Client: My starting design is a 72-residue minibinder: MEEELKELFGENLSKKQEKLFRKFLKDLKNYDKFSEDDKEQVISIIKQSFQYVFEDPEEFEKKFRKFLKKFF

Its target is a peptidase C45 hydrolase domain-containing protein from Myxococcota: MTLTEPICFDQRTPAARGEAHGAMFRREIRELARIRTELCLVRGAFGSVDVLRAVAAAHLPVLEAFDADLSAELHGIARAAEIDPVDLVILNHYTDLRDVPPSVLGGVGGSDPGGCTAVYTDGLYGPVLGQTWDMHGTAAPFVRVFRFDPPDGPETVCFSLTGCLGMAGISGTGVAVTINNLASTDAQVGVVWPALVRRMLAQPDAEAARDLLLGTRLSSGHHYMIADGTSFFGVECSGRRKAVTQRGAKASFLHTNHCFDPSLRAVERVHPSSTTFRRMELASTLFVQMRPKTLEDLWALLSSHEGYPRSICSHVDDAAGDPSASRTCGAIAMALCGGRVLATAGCLVENPPAEIRIRRWQGRPEIPYVEVEP

This is the structural model for those sequences.
Amino acid sequence: MTLTEPICFDQRTPAARGEAHGAMFRREIRELARIRTELCLVRGAFGSVDVLRAVAAAHLPVLEAFDADLSAELHGIARAAEIDPVDLVILNHYTDLRDVPPSVLGGVGGSDPGGCTAVYTDGLYGPVLGQTWDMHGTAAPFVRVFRFDPPDGPETVCFSLTGCLGMAGISGTGVAVTINNLASTDAQVGVVWPALVRRMLAQPDAEAARDLLLGTRLSSGHHYMIADGTSFFGVECSGRRKAVTQRGAKASFLHTNHCFDPSLRAVERVHPSSTTFRRMELASTLFVQMRPKTLEDLWALLSSHEGYPRSICSHVDDAAGDPSASRTCGAIAMALCGGRVLATAGCLVENPPAEIRIRRWQGRPEIPYVEVEP
Amino acid sequence: MEEELKELFGENLSKKQEKLFRKFLKDLKNYDKFSEDDKEQVISIIKQSFQYVFEDPEEFEKKFRKFLKKFF
């Protein structure tokens, strides 16, 4: 799959956008839902598929109460893909569902359930924000970039999966969001996290998106970087706890998959096989060396194979032969002034990025380049 | 410099953390020639890299800025 252009859904109603999505990717959605159901059973502590499905089903009324339009979109996907909406909750909410039985650490030894390296910095043309997305390798065929472009709402570009409402992205309002999984011991039934991201992206600015996150009942943990052209917030979350741990539009911030805030560290659950500490060190040293100034510089940092295969652009040690082993399945980088986007599926070195631009940009305009002479 | 490193970190640094910090110092050899934006950005990243070590990251930042002025 080549990410030369995003897949566009411009239908007027949420239900119609969901139906178009579900019809276009029916096979892929059914297959990914099956894959993630099996992974929840293997890596989670659900005693049976019936228990998993009951826990997933409990998220549907929470989603409806949170945002009726996103619920209608999800149900539209389910109708057109000819699957139960519960299976779409499993697809969308996989990382959080695995954490909901709080007495059990999920998975088997050796496999990290996923990772991300997220970077924010101010640059020559305004701030830039981006991340790698590391996930079970069997997710890789389903990575897409979507453009949601309804005539009566903001345009949104999301790094996503077939059947997913959206993951990291940027909207025409000027808001961008990245996501890093933070496994936690206090997970609960809460809002399906891709719906939360989609709703944050629809906010008028980063402060409103942060406030929405702070007021939302969460299921499990993520680090969210939330930015627009003027403000930046990093928020560490668990199922029940939240802390704004990073702020400042002119500073630079990194996050991988472990907590810094003491209250979040008290409930964190870092898998022993995770490369999170290694990727944080790699990203920190590369940042100091490179001092990235452009969207392209940020992309180069995220593309790094330093320390291969346990690198920022993560690869699998071939000796294991496990197709579900975690690896970088793609990346997105976003310019917060002007709305340029770089995105790819798979390895960033082997797969040149698609260059995408928000068409209906209402955020801060691109800052003109000013060359500073000695 | 060893005395100032001790003041910055006390006795809380592992050998791995010390190696990382010395790598940062090597990469900062031209720090005095960095723009003010670059200085703030690298300070932010280095502070974040060591916040597992400190009870008070803001106190580390103050000491680290003093260290940078003295040696760079």
């Amino acid at each position: 799959m080549t990410l030369t252009e995003p897949i566009c859904f411009d239908q007027r109603t949420p239900a119609a956008r969901g139906e178009a999505h579900g019809a276009m990717f029916r096979r892929e959605i059914r297959e990914l839902a099956r894959i993630r159901t099996e992974l929840c059973l293997v890596r989670g502590a659900f005693g049976s598929v019936d228990v998993l499905r009951a826990v997933a089903a409990a998220h549907l009324p929470v989603l409806e109460a949170f945002d009726a339009d996103l619920s209608a979109e999800l149900h539209g996907i389910a109708r057109a893909a000819e699957i139960d909406p519960v299976d779409l909750v499993i697809l969308n909410h996989y990382t959080d569902l695995r954490d909901v039985p709080p007495s059990v650490l999920g998975g088997v030894g050796g496999s990290d359930p996923g990772g991300c390296t997220a970077v924010y910095t101010d640059g020559l043309y305004g701030p830039v924000l981006g991340q790698t997305w590391d996930m079970h390798g069997t997710a890789a065929p389903f990575v897409r970039v979507f453009r949601f472009d309804p005539p009566d709402g903001p345009e949104t570009v999301c790094f996503s999966l077939t059947g997913c409402l959206g993951m990291a992205g940027i909207s025409g309002t000027g808001v961008a969001v990245t996501i890093n999984n933070l496994a936690s011991t206090d997970a609960q039934v809460g809002v399906v996290w891709p719906a939360l991201v989609r709703r944050m992206l629809a906010q008028p600015d980063a402060e409103a998106a942060r406030d929405l996150l702070l007021g939302t009942r969460l299921s499990s943990g993520h680090h969210y970087m939330i930015a627009d052209g003027t403000s930046f917030f990093g928020v560490e979350c668990s199922g029940r706890r939240k802390a704004v741990t990073q702020r400042g539009a002119k500073a630079s911030f990194l996050h991988t998959n472990h907590c810094f805030d003491p209250s979040l560290r008290a409930v964190e659950r870092v898998h022993p096989s995770s490369t999170t500490f290694r990727r944080m060190e790699l990203a920190s040293t590369l940042f100091v060396q490179m001092r990235p100034k452009t969207l392209e510089d940020l992309w180069a940092l995220l593309s790094s194979h330093e320390g291969y295969p346990r690198s920022i652009c993560s690869h699998v040690d071939d000796a294991a032969g496990d197709p579900s082993a975690s690896r970088t399945c793609g990346a997105i980088a976003m310019a917060l002034c002007g709305g340029r986007v770089l995105a790819t599926a798979g390895c960033l070195v082997e797969n040149p990025p698609a260059e995408i631009r928000i068409r209906r940009w209402q955020g801060r305009p691109e800052i003109p380049y000013v060359e500073v002479e000695p | 410099m060893e005395e100032e490193l001790k003041e910055l970190f006390g006795e809380n640094l592992s050998k791995k953390q010390e190696k990382l910090f010395r790598k940062f110092l090597k990469d900062l050899k031209n720090y005095d020639k960095f723009s003010e934006d670059d200085k703030e950005q690298v300070i932010s990243i280095i502070k974040q890299s060591f916040q597992y070590v400190f009870e008070d990251p803001e106190e580390f930042e103050k000491k680290f800025r003093k260290f940078l002025k003295k040696f760079f």

How does the binder sit?

Consultant: Its third helix makes most of the contacts, from Asp38, beside target Arg291 and Lys293, to Tyr52, among target His258, Phe260, Arg265 and Phe277. Its second helix lies along the target's helical stretch from Glu281 to Gln289. These structures and all effects on binding are a prediction model's presumably reasonable guesses, not measurements.

Client: The first round combines D27A, D38P, I45V and S49T. What happens?

Consultant: It ranks far lower, so the start remains the working design. Binder Ala27 loses the hydrogen bond to target Gln289, and Pro38 gives up the salt bridges to target Arg291 and Lys293. The shorter Val45 no longer reaches target Phe253, while Thr49 keeps the hydrogen bond to target Ser284. No single replacement can be blamed.

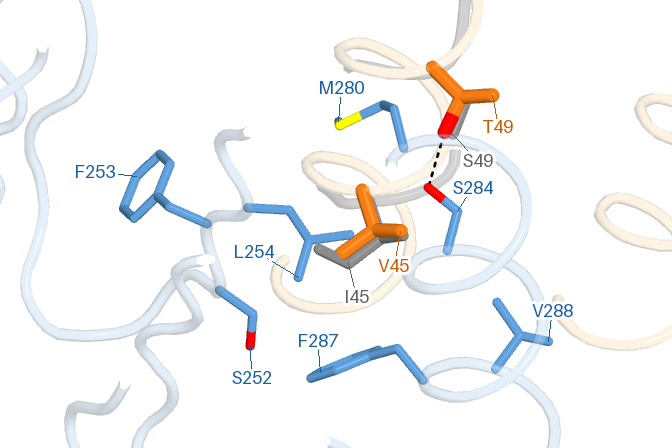
I45V and S49T near target Phe253, Leu254, Ser284 and Phe287, with old side chains gray, new ones orange and target residues blue. These views use one predicted model apiece and draw its polar contacts as dashes; some don't hold up in repeat predictions, and the text doesn't count them.

Client: What about F24Y, D27G, L28V and D38L?

Consultant: The calculation strongly disfavors them. Binder Phe24, in the second helix, originally rests against target Ser284, Thr285 and Val288, with loop residue Leu28 grazing that valine. The variant cannot be placed reliably, so its contacts are unknown. Removing both aspartates plausibly costs their polar pairings, and glycine may loosen the helix.

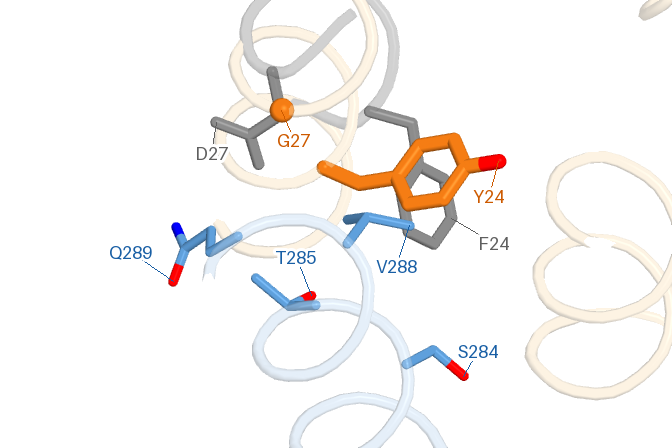
F24Y and D27G beside target Ser284, Thr285, Val288 and Gln289.

Client: And D27T, F34Y, D38W and Q51F?

Consultant: That variant is predicted to bind worse. The binder shifts, and its Trp38 lies against target Phe287, Val288 and Arg291 without the salt bridges. Thr27 trades target Gln289 for Thr285, loop residue 34 leaves target Arg291, and residue 51 leaves target Phe260. The added nonpolar contact apparently does not make up for these losses.

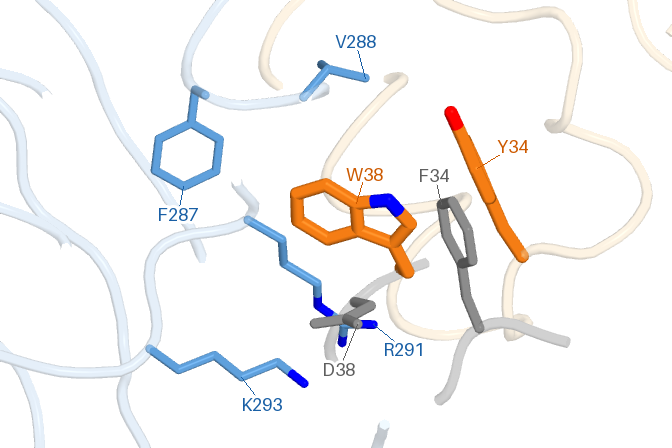
D38W and F34Y with target Phe287, Val288, Arg291 and Lys293.

Client: How do L20F, D38A, I46V and Y52H fare?

Consultant: They are predicted to destabilize the complex greatly. In the working design, Leu20 meets target Glu281 and Ile46 meets target Val288. Alanine cannot form Asp38's salt bridges, and histidine offers a smaller ring than Tyr52. Either could matter, but the variant's placement is too uncertain to tell.

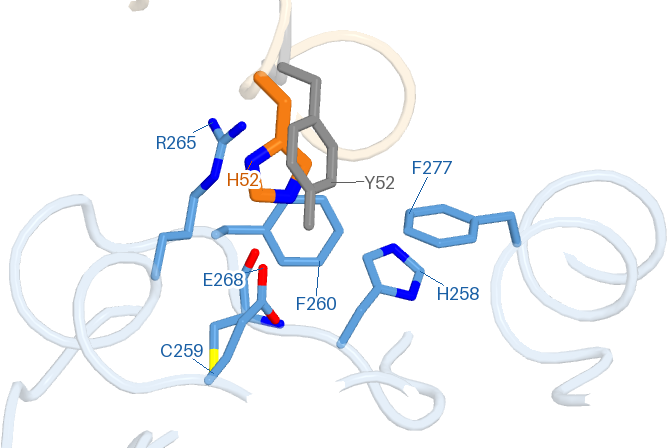
Y52H laid onto the earlier design's pose, among target His258, Phe260, Arg265 and Phe277.

Client: What does L20G do alone?

Consultant: It ranks lower. Glycine loses the contact with target Glu281, binder Lys23 and Phe24 come away from target Thr285, and binder Gln41 rearranges its hydrogen bonds. I infer that leucine helps seat the second helix, through its bulk, its greater preference for helices, or both.

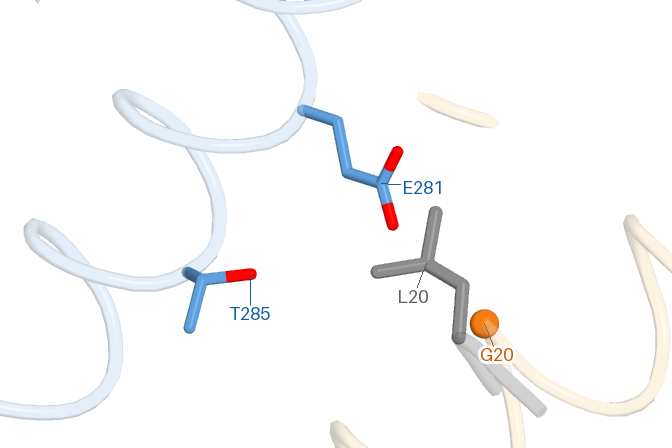
L20G beside target Glu281 and Thr285.

Client: Suppose the replacements are D27E, V42I, S44E and Y52R?

Consultant: Predicted binding is much worse. Originally, binder Val42 nestles against target Val288 and Arg291, and Ser44 hydrogen-bonds to the backbone of target Ser252. No dependable arrangement emerges for the variant. Swapping Tyr52's ring for a positive charge near target Arg265 could be unfavorable, but this round does not isolate it.

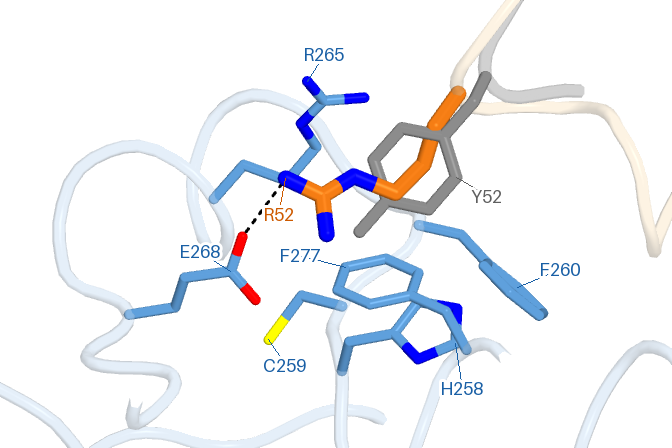
Y52R with target His258, Phe260, Arg265, Glu268 and Phe277.

Client: What about Q48A?

Consultant: It is disfavored by the calculation. Gln48, in the binder's third helix, hydrogen-bonds to the backbone of target Leu254 and lies against that residue and Met280. Alanine only brushes target Phe260, and binder Tyr52 loses its own contact with that ring. Glutamine's reach and amide group both seem useful here.

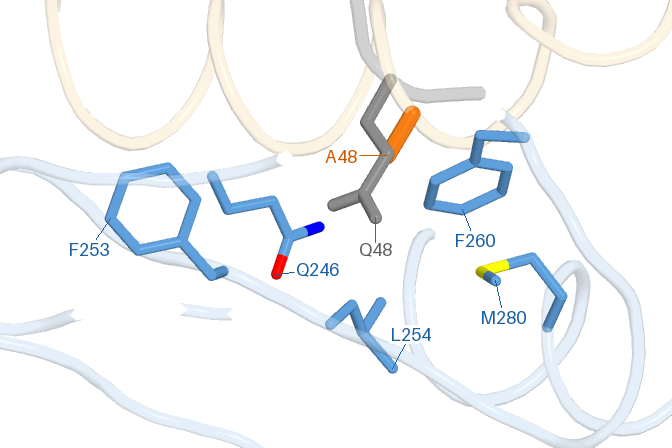
Q48A near target Phe253, Leu254, Phe260 and Met280.

Client: And L20A, D27S, F34V and Q51R together?

Consultant: That combination ranks far lower. It shortens the binder side chains that meet target Glu281, Gln289 and Arg291, and adds a charge where Gln51 meets target Phe260. Thinning several contacts at once may be the cause, though there is no trustworthy structure to confirm it.

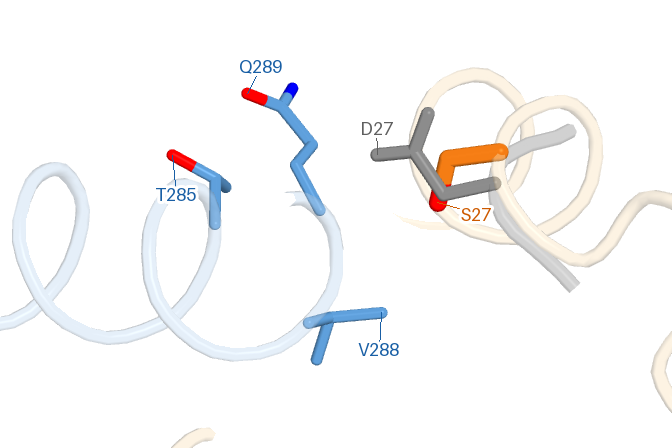
D27S laid onto the earlier design's pose, beside target Thr285, Val288 and Gln289.

Client: What comes of L28P, F34D, Q51M and Y52F?

Consultant: A large destabilization of the complex is predicted. Proline restricts the binder's loop, Asp34 removes the ring that lay against target Arg291, and residues 51 and 52 lose polar groups near target Phe260. With the binder's position unresolved, contacts cannot say which matters.

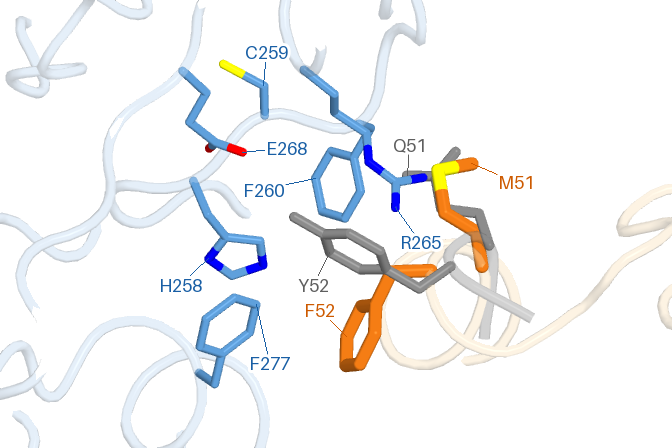
Y52F and Q51M with target His258, Phe260, Arg265 and Glu268.

Client: How does S49A do?

Consultant: It is predicted to bind better and becomes the working design. This third-helix position gives up its hydrogen bond to target Ser284, leaving light contact with that residue and Met280. Binder Gln48 exchanges its packing against target Leu254 and Met280 for Phe253, and gains a hydrogen bond to the backbone of target Ser252. Alanine may steady the helix, and serine's bond may not have repaid the cost of taking its hydroxyl out of water.

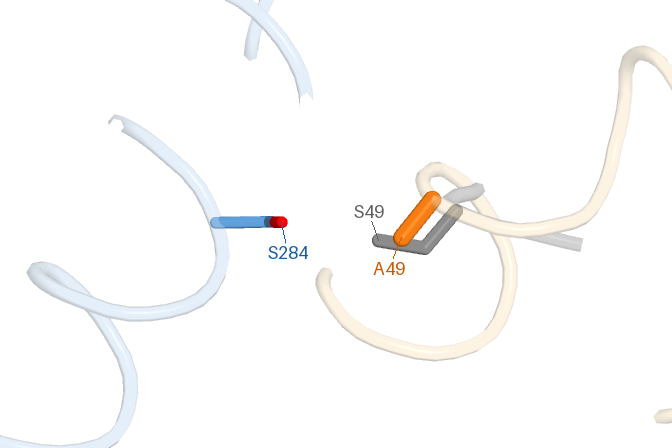
S49A opposite target Ser284.

Client: What happens on adding D27H?

Consultant: The design ranks far lower, so Asp27 stays. Histidine still touches target Gln289 but loses the hydrogen bond. That small difference hardly explains so large a drop; aspartate's charge or compact size may matter more than the bond.

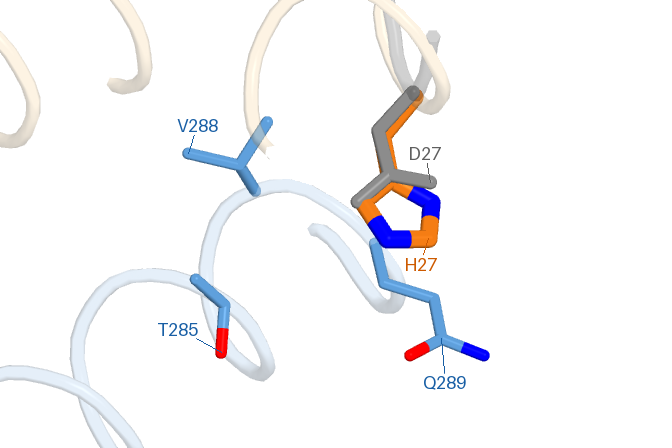
D27H beside target Thr285, Val288 and Gln289.

Client: What about N30D, S44Q, E55K and F64L?

Consultant: The calculation favors this set, and all four join S49A in the working design. Binder Gln44 only skims target Ser252, whose backbone the serine had bonded. Loop residues 30 and 55 and fourth-helix residue 64 have no consistent target contact before or after. Binder Gln41 gains a hydrogen bond to target Ser252 but leaves Phe287, and binder Ile45 takes over from Ile46 against target Val288. Binder Asp27 loses its hydrogen bond to target Gln289, so that bond appears dispensable. These contacts do not reveal which replacement helps.

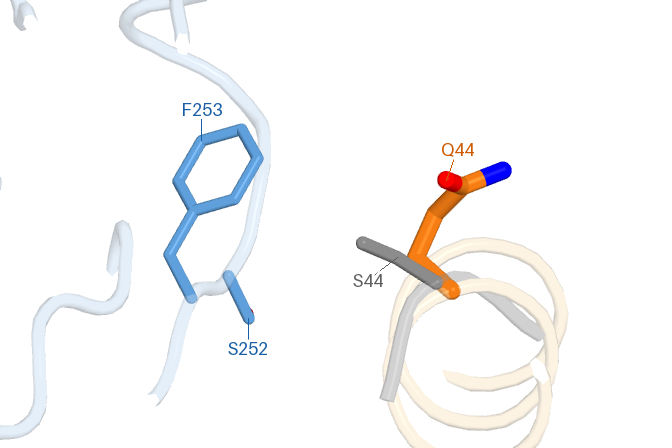
S44Q near target Ser252 and Phe253.

Client: And D27I, V42L, Q48P and K55S?

Consultant: They are predicted to bind much worse and are not kept. The variant has no reliable placement. Proline cannot reproduce Gln48's hydrogen bond to the backbone of target Leu254 and probably distorts the third helix. However, the replacements at binder positions 27 and 42, both beside target Val288, could also contribute.

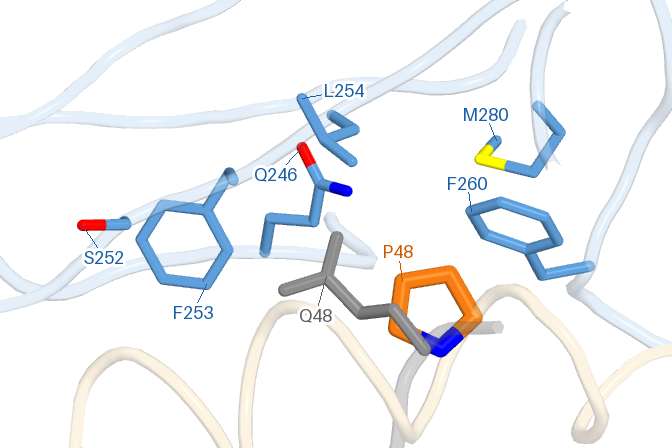
Q48P with target Ser252, Phe253, Leu254 and Met280.

Client: Where does that leave the design?

Consultant: The best overall carries N30D, S44Q, S49A, E55K and F64L. It ranks far higher than the start, with a confidently predicted interface. Its sequence is: MEEELKELFGENLSKKQEKLFRKFLKDLKDYDKFSEDDKEQVIQIIKQAFQYVFKDPEEFEKKLRKFLKKFF

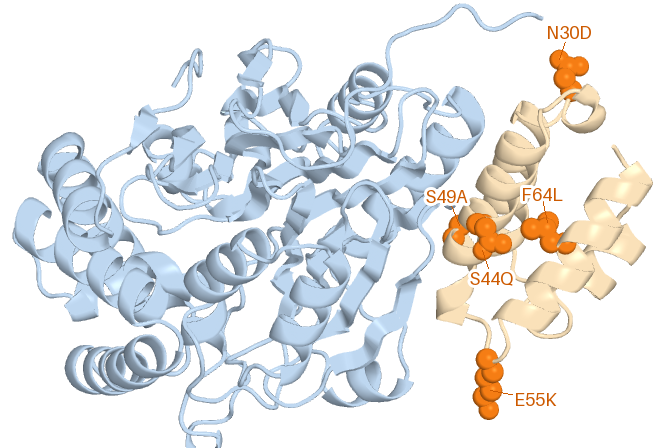
The whole final complex, with the target pale blue, the binder pale orange and side chains that differ from the start as orange spheres.

Client: What does this target want from a binder?

Consultant: The predictions favor a nonpolar center, with binder Phe24, Val42 and Ile45 around target Val288. Around it, the best design keeps acidic Asp38 against target Arg291 and Lys293, aromatic Phe34 against that arginine, and Gln41 bonded to target Thr121, Ser252 and the Asp122 backbone. Binder Tyr52 sits among target His258, Phe260, Arg265 and Phe277 and hydrogen-bonds to target Glu268. None of these binder positions is changed alone, so their roles are inferred mainly from the modelled contacts.

Single replacements give firmer guidance for the binder: the calculation prefers leucine to glycine at 20, aspartate to histidine at 27, glutamine to alanine at 48, and alanine to serine at 49. It disfavors every combination that replaces several interface residues at once, including all those that introduce proline or remove Asp38 or Tyr52.